# Editing a minibinder against a Vagococcus nucleotidyltransferase family protein

Target sequence: MFETKVREIIENNQEIMDVLTIIEELNLKEGCLCAGTIRNLIWQELFEDSKGSKILTDVDVIFFDPEMSYDETLKREKELNSNTPNYQWELKNQVYMHVHHPNQTPYKSVEDAISNFPERCTAVGAYLKNGRLQLIAPFGWEDNITGIVRPTPSFSESLTHLAYYKKRVVSKDWQIRWPKLIIKED

Starting binder: MKLTREERRRRLRRLLKVLERTYFANGGDFEPAMKVYNEEEGANIKSVSEFISLFFFFYLLLI

A model of the two together, with the target as the first chain:
């Protein structure tokens, strides 16, 4: 039921479907749209008070390629931003991103990296396989659809990362734009 | 202090370039990474936990 609603929101949004098509064509290892791009799209559809512009500007793309250098990632990102200047593409190879994790072990996949994002509603991904929408949500889509903001297990079970979650919620100020969101402390 | 998204991206790029040629190149030791970061950025990071917190400010606030 929640996943069906997410599929409807994404498939009925031509900008997101165009972005997903571009990501598929990049052929990045485990490449997917993720995090804020998807989270905010769902919130805009369900909780936006005004009928303002739904301009997609920041595009969060992750992938997992142990053989790609950081300079190569930056080169690919720069080319993508040059070729499609209406979007601000952000490519992040997840091989580097575990250093904030309490045990500091490398991620094993994009889904492993997604599971360690700060909020359950941020711990989401989407990609096309042969033109068909595939979804990643280790903790499901209920929080996204119901407007609940709470940490993932890795951010709730570490005092350091719970503090990061709380500072992040303050910094993001999501309830200014989406006042119906329910922000949990833990 | 609230950084813009572009400023966070620039700081993340500099941090990851340091990490790639130190931490990721030489066996996962934060001490050489902190030393190089301090020298290049003019910083005075004194602990591994403080160094790791930079990752929060530059990466975790982007996503």
């Amino acid at each position: 039921m929640f996943e069906t609603k997410v599929r409807e929101i994404i498939e009925n949004n031509q900008e997101i479907m165009d972005v997903l098509t571009i990501i598929e064509e990049l052929n990045l290892k485990e490449g997917c749209l993720c995090a804020g791009t998807i989270r905010n799209l769902i919130w805009q559809e369900l909780f936006e008070d005004s009928k303002g512009s739904k301009i997609l500007t920041d595009v969060d793309v992750i992938f997992f390629d142990p053989e790609m250098s950081y300079d190569e990632t930056l080169k690919r990102e720069k080319e993508l931003n040059s070729n499609t200047p209406n979007y601000q593409w952000e490519l992040k190879n997840q091989v580097y991103m575990h250093v904030h994790h309490p045990n500091q072990t490398p991620y094993k996949s994009v889904e492993d990296a997604i599971s360690n994002f700060p909020e359950r509603c941020t711990a989401v991904g989407a990609y096309l396989k042969n033109g068909r929408l595939q979804l990643i949500a280790p903790f499901g889509w209920e929080d996204n659809i119901t407007g609940i903001v709470r940490p993932t297990p890795s951010f709730s079970e570490s005092l350091t990362h719970l503090a990061y979650y709380k500072k992040r919620v303050v910094s993001k100020d999501w309830q200014i734009r989406w006042p119906k969101l329910i922000i949990k402390e833990d | 202090m609230k950084l813009t998204r572009e400023e966070r991206r620039r700081r993340l790029r500099r941090l990851l370039k340091v990490l790639e040629r130190t931490y990721f190149a030489n066996g996962g030791d934060f001490e050489p990474a902190m030393k190089v970061y301090n020298e290049e950025e003019g910083a005075n990071i004194k602990s591994v936990s403080e160094f790791i917190s930079l990752f929060f400010f530059f990466y975790l606030l982007l996503i």

The 63-residue binder meets the target mainly through two helices. Helix 1 faces the target's acidic Asp58, Asp60, Glu77 and Glu90, along with Tyr70 and Tyr96. Helix 3 and the C-terminus run from the target's Met97, Val99 and His100 toward Phe117, Phe155 and Arg168.

All structures and binding effects here are computed predictions rather than laboratory measurements. Each mutant is built on and compared with the template, the best design up to that point.

## Mutant 1: L61F and I63A

Binder Leu61 rests against target Arg168. The terminal Ile63 touches target Phe117 and Pro118, and its backbone hydrogen-bonds to Arg39 and Arg168.

The pair appears, in the prediction, to impair binding severely. Phe61 lies against target Ser171 instead, while Ala63 keeps only the bond to Arg168. Alanine is probably too short to cover the nonpolar patch, though either edit could be responsible. The starting design remains the template.

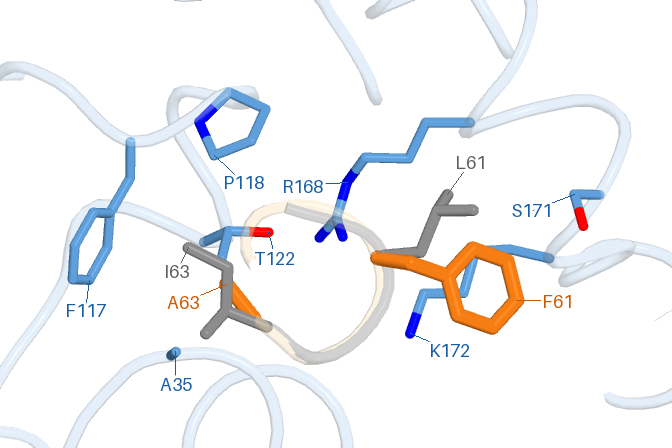
I63A and L61F near target Phe117, Pro118, Arg168 and Ser171, with old side chains gray, new ones orange and target residues blue. Each close-up shows one of several predicted models, with close polar atoms joined by dashes; the text goes by what most predictions agree on, which may be fewer bonds.

## Mutant 2: R5N and L60A

Binder Arg5 forms salt bridges with target Asp58, Asp60 and Glu90, close to the like-charged Lys172. Binder Leu60 touches target His100 and Phe155.

Think of this pair as a predicted downgrade to binding. Asn5 finds no lasting partner, and Ala60 retains just its backbone bond to target Arg168. Lost charge pairing and lost nonpolar surface are both plausible costs. Neither edit is kept.

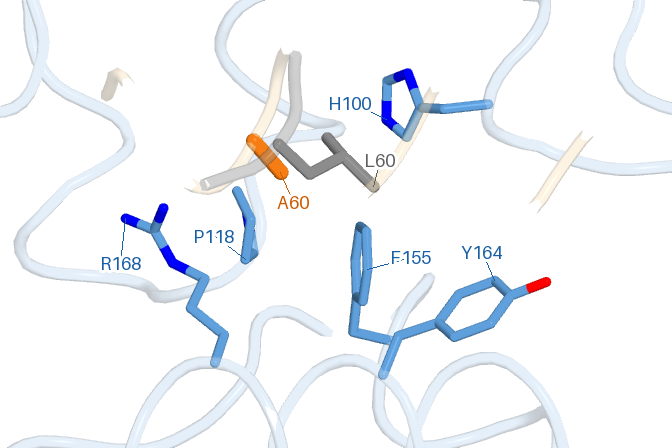
L60A beside target His100, Pro118 and Phe155.

## Mutant 3: R9F and I63R

Binder Arg9 pairs with target Glu90, and Ile63 sits against target Phe117 and Pro118.

As far as predicted binding goes, the combination is highly detrimental. No reliable placement on the target emerges, so contacts cannot be read. Removing a charge beside an acid and adding one at a nonpolar patch could each hurt. The template stands.

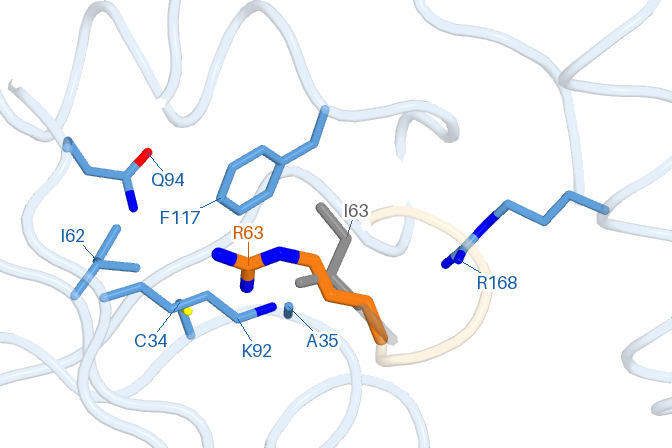
I63R with target Ala35, Phe117 and Arg168.

## Mutant 4: I52K and F56I

In helix 3, Ile52 contacts target His100, while Phe56 lies against target Tyr164, Lys167 and Arg168.

Modelled engagement of the target wanes sharply. Lys52 only grazes target Pro102. Ile56 touches His100 and Tyr164 but misses both basic residues, whose long side chains may be better covered by a flat ring. Both edits are dropped, their separate costs unknown.

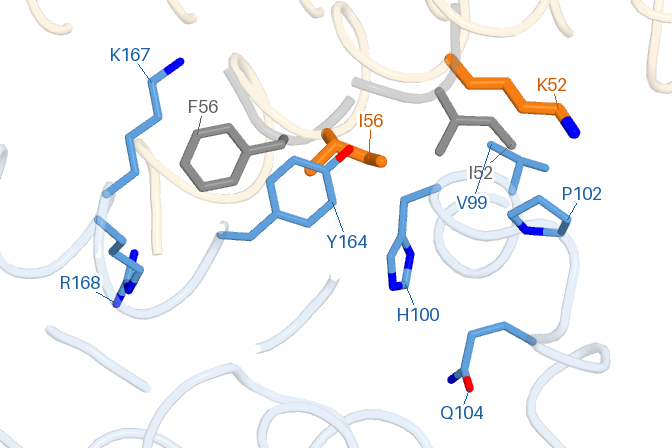
F56I and I52K among target His100, Pro102, Tyr164, Lys167 and Arg168.

## Mutant 5: R13K, Y59M and L61E

Binder Arg13 touches target Tyr70 and Leu74 and pairs with Glu77. Binder Tyr59 lies against target Lys92 and Met97 and hydrogen-bonds to Gln94, while Leu61 contacts target Arg168.

The annotation here reads: probably a much worse binder, by prediction. Lys13 keeps Leu74 and the salt bridge but loses Tyr70. Met59 gives up all the tyrosine's partners for His100, and Glu61 trades Arg168 for a hydrogen bond to Ser171. The helix 3 losses look the likelier cause, since methionine has neither ring nor hydroxyl. Nothing carries forward.

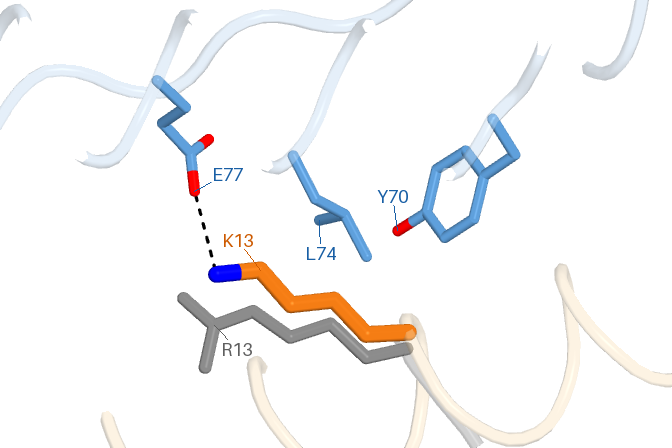
R13K facing target Tyr70, Leu74 and Glu77.

## Mutant 6: F30W and I52K

Phe30, in binder helix 2, touches target Gln104, and Ile52 touches target His100.

These edits appear to impair computed binding. Trp30 shifts to target Val99, and Lys52 merely brushes Gln104. Lysine again fails to hold His100, which suggests that a compact nonpolar group suits position 52, although the tryptophan may contribute. The template is unchanged.

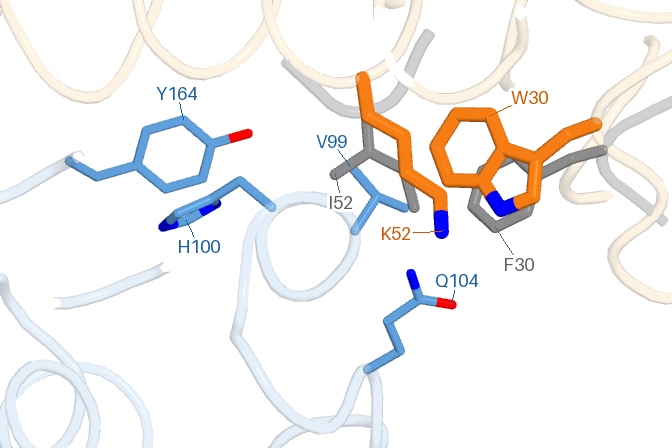
I52K and F30W near target Val99, His100 and Gln104.

## Mutant 7: R5A, L16I and F30L

Binder Arg5 pairs with the target's acidic cluster, Leu16 touches target Tyr70, and Phe30 touches target Gln104.

Think of this trio as roughly neutral for predicted binding. The binder shifts on the target: Ala5 and Leu30 make no persistent contact, and Ile16 just reaches His100. Binder Arg9 picks up a salt bridge to target Asp60, perhaps covering for Arg5, which is evidently dispensable in this arrangement. The edits are not adopted.

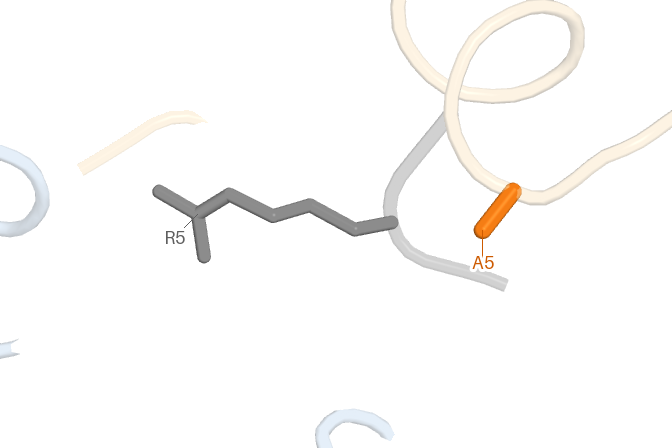
R5A with the old binder overlaid on the new pose, where no target residue is near enough to draw.

## Mutant 8: L16M, F24S and L60F

Binder Leu16 contacts target Tyr70, Phe24 covers target Tyr96, His98 and Val99, and Leu60 meets target His100 and Phe155.

For binding, this set is expected to be detrimental. Met16 adds target Tyr96 and Met97, and Phe60 adds Phe117 and Pro118. However, Ser24 loses everything the ring touched, and binder Glu20 loses its hydrogen bond to target Tyr96. Uncovering that patch may outweigh the gains. The template stays.

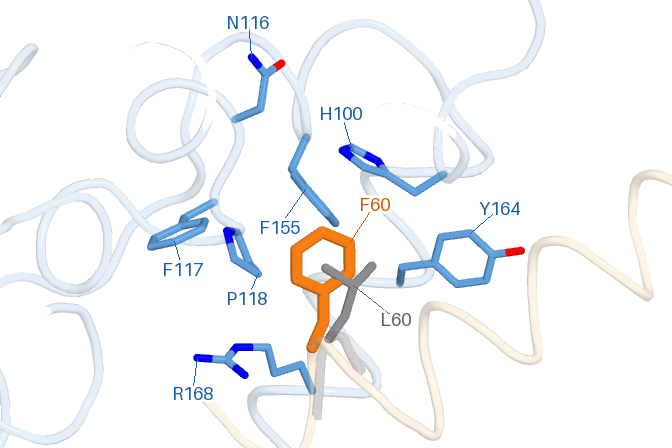
L60F among target His100, Phe117, Pro118 and Phe155.

## Mutant 9: Y23F, I52Q and L60T

Binder Tyr23 rests on target Val99. Ile52 and Leu60 both contact target His100, and Leu60 also reaches Phe155.

Predicted engagement of the target weakens. Phe23 keeps Val99, Gln52 keeps His100 and hydrogen-bonds to the Val99 backbone, and Thr60 exchanges His100 for Pro118. With so much retained, the contacts explain little, though polar groups may suit this largely nonpolar face poorly. These edits are discarded.

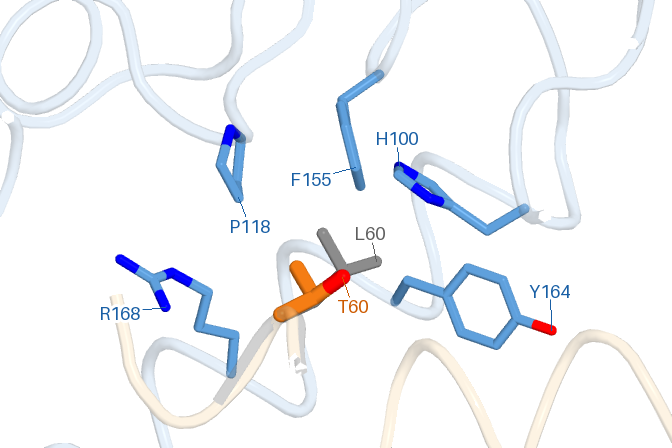
L60T near target His100, Pro118 and Phe155.

## Mutant 10: R5N and L62W

Binder Arg5 bridges the target's acids, whereas Leu62 only skims target Lys92 and Lys172.

The computed verdict: probably a far worse binder. The complex has no dependable modelled arrangement. Because mutants 2 and 7 still dock without Arg5, crowding by the bulky tryptophan is a reasonable but unconfirmed suspect. The template is retained.

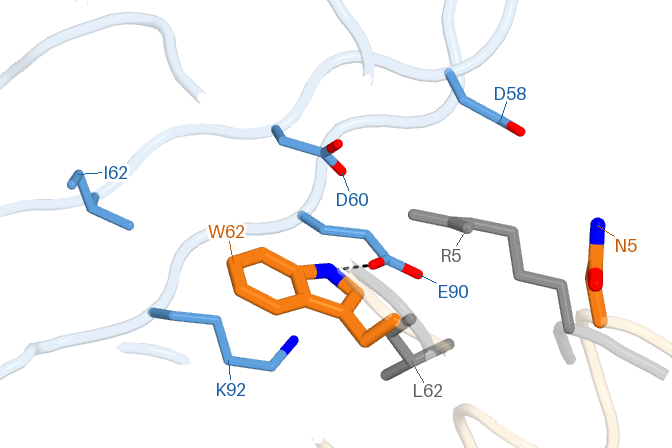
L62W and R5N with target Asp58, Asp60, Glu90 and Lys92.

## Mutant 11: R13K and A43T

Binder Arg13 touches target Tyr70 and Leu74 and pairs with Glu77. Ala43, in a binder loop, has no regular partner on the target.

The pair appears to improve predicted binding. Lys13 preserves all of arginine's contacts, its hydrocarbon stem against Tyr70 and Leu74 and its charge at Glu77. Thr43 stays off the interface, so contacts do not explain the gain or assign credit. The result does suggest that R13K was not the main problem in mutant 5. This mutant becomes the template.

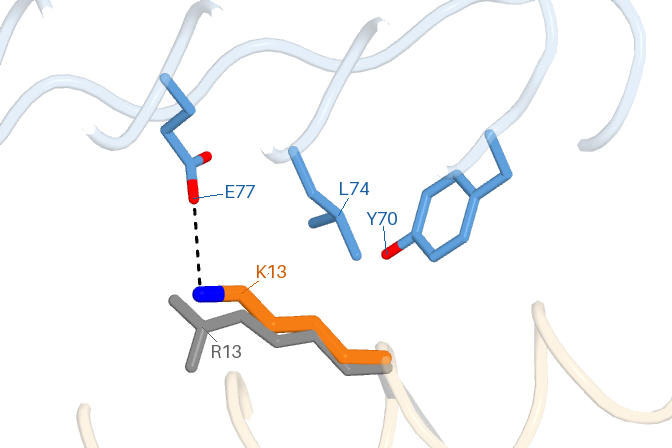
R13K alongside target Tyr70, Leu74 and Glu77.

## Mutant 12: A33V, S49E and I63F

Binder Ala33 and Ser49 make no consistent target contact. In this template, Ile63 touches target Phe117 and Pro118, with backbone bonds to Arg168 and Lys172.

Think of these edits as a large predicted downgrade. Phe63 keeps those contacts, and Val33 and Glu49 gain none, but binder Arg5 loses target Asp58 and Asp60. The edits away from the interface might disturb how the helices sit, though the cause is unclear. Mutant 11 remains the template.

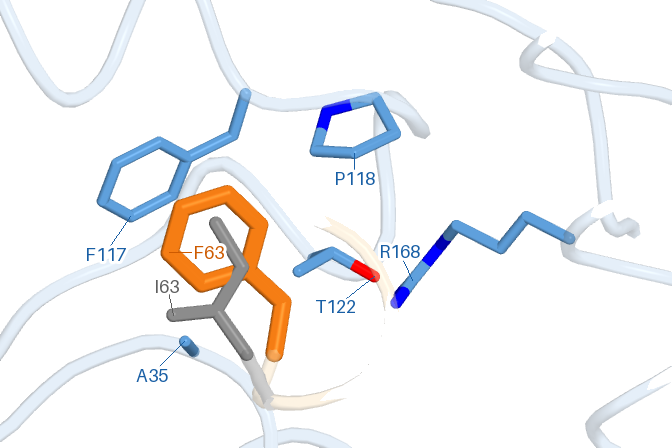
I63F near target Phe117, Pro118 and Arg168.

## Mutant 13: R21K, F55I and I63F

Binder Arg21 has no stable target partner. Phe55 spans target Met97, Val99 and His100, and Ile63 lies on target Phe117 and Pro118.

As far as modelled binding goes, the trio is strongly detrimental. The binder cannot be placed with any certainty. Losing the broad Phe55 ring is a plausible cause, but that edit is not isolated. None is kept.

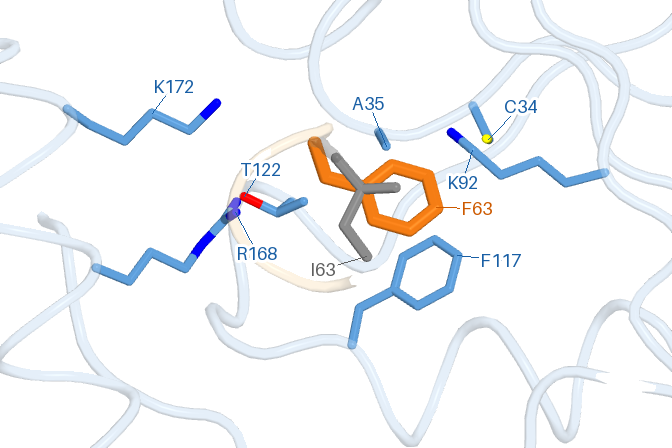
I63F with target Ala35, Phe117, Arg168 and Lys172.

## Mutant 14: R10E, L16I and I63F

Binder Arg10 does not durably contact the target. Leu16 touches target Tyr70, and Ile63 touches target Phe117 and Pro118.

Computed engagement of the target intensifies. Ile16 now reaches Tyr96 and Met97 as well as Tyr70. Phe63 lies against Ala35 and Phe117 and keeps its backbone bonds. Glu10 has no target partner, but neighboring Arg9 gains a hydrogen bond to the backbone of target Trp89.

Fuller nonpolar contact may help, yet L16I earlier belonged to a neutral mutant and I63F to much weaker ones, so any benefit seems to depend on context. All three edits enter the template.

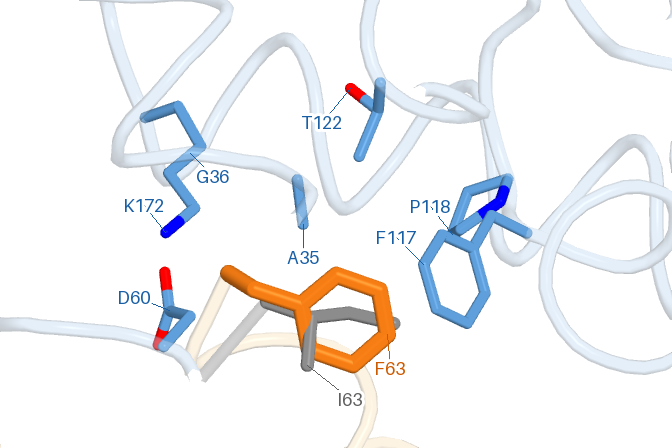
I63F beside target Ala35, Phe117 and Lys172.

## Mutant 15: Y37F, I52M and F55I

Binder Tyr37 has no lasting target contact. Ile52 touches target His100, and Phe55 covers target Met97, Val99 and His100.

The prediction reads: probably a much poorer binder. Phe37 stays off the target, Met52 only grazes Pro102, and Ile55 hardly reaches His100. Binder Arg5 also loses target Asp60 and Glu90. Both mutants carrying F55I fare very badly, consistent with a need for the ring. The template holds.

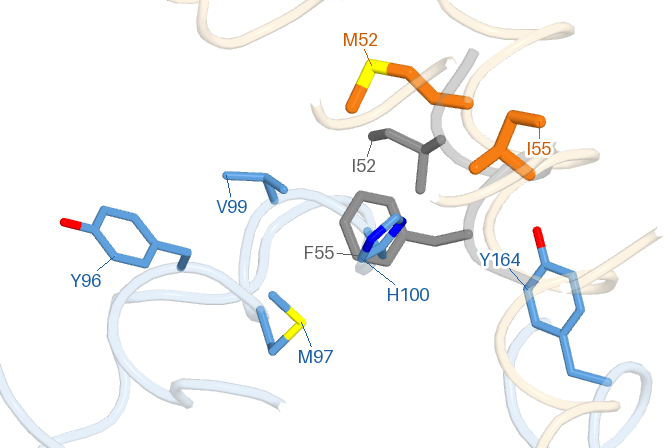
F55I and I52M near target Met97, Val99 and His100.

## The resulting design

Mutant 14 is the best overall. It carries R10E, R13K, L16I, A43T and I63F, has a confidently modelled interface, and is predicted to bind better than the starting design.

Final sequence: MKLTREERRERLKRLIKVLERTYFANGGDFEPAMKVYNEEEGTNIKSVSEFISLFFFFYLLLF

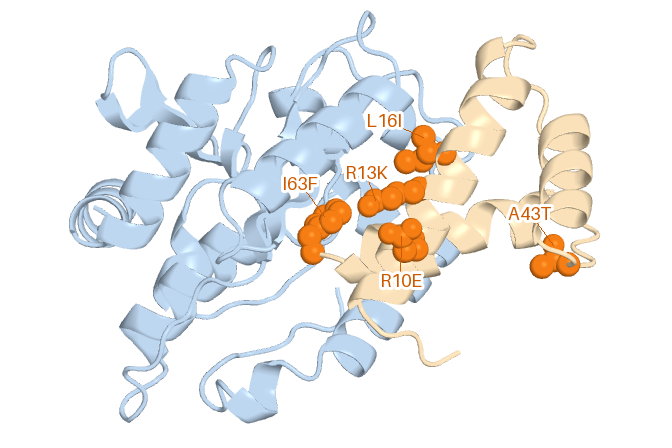
The whole final complex, with the target pale blue, the binder pale orange and side chains that differ from the start as orange spheres.

## What this target wants

Along binder helix 1, the predictions favor positive side chains facing the target's acids: Arg5 and Arg9 at the cluster around Glu90, and Lys13 at Glu77. Of these, Arg5 can be lost in a shifted pose. Further along, they favor nonpolar Ile16 and aromatic Phe24 around target Tyr96, with Glu20 supplying hydrogen bonds.

Along helix 3, they favor compact Ile52 at target His100, rings at 55 and 56, Tyr59 bonding to target Gln94, and leucines at 60 and 61. Position 63 takes a sizable hydrophobe against target Phe117, with its backbone bonded to Arg168.

The predictions discourage shrinking the interface rings, putting polar or charged groups on the nonpolar face of helix 3, placing alanine or arginine at 63, and adding bulk at 62. Because every mutant combines edits, these preferences are inferences, and even residues away from the interface may matter.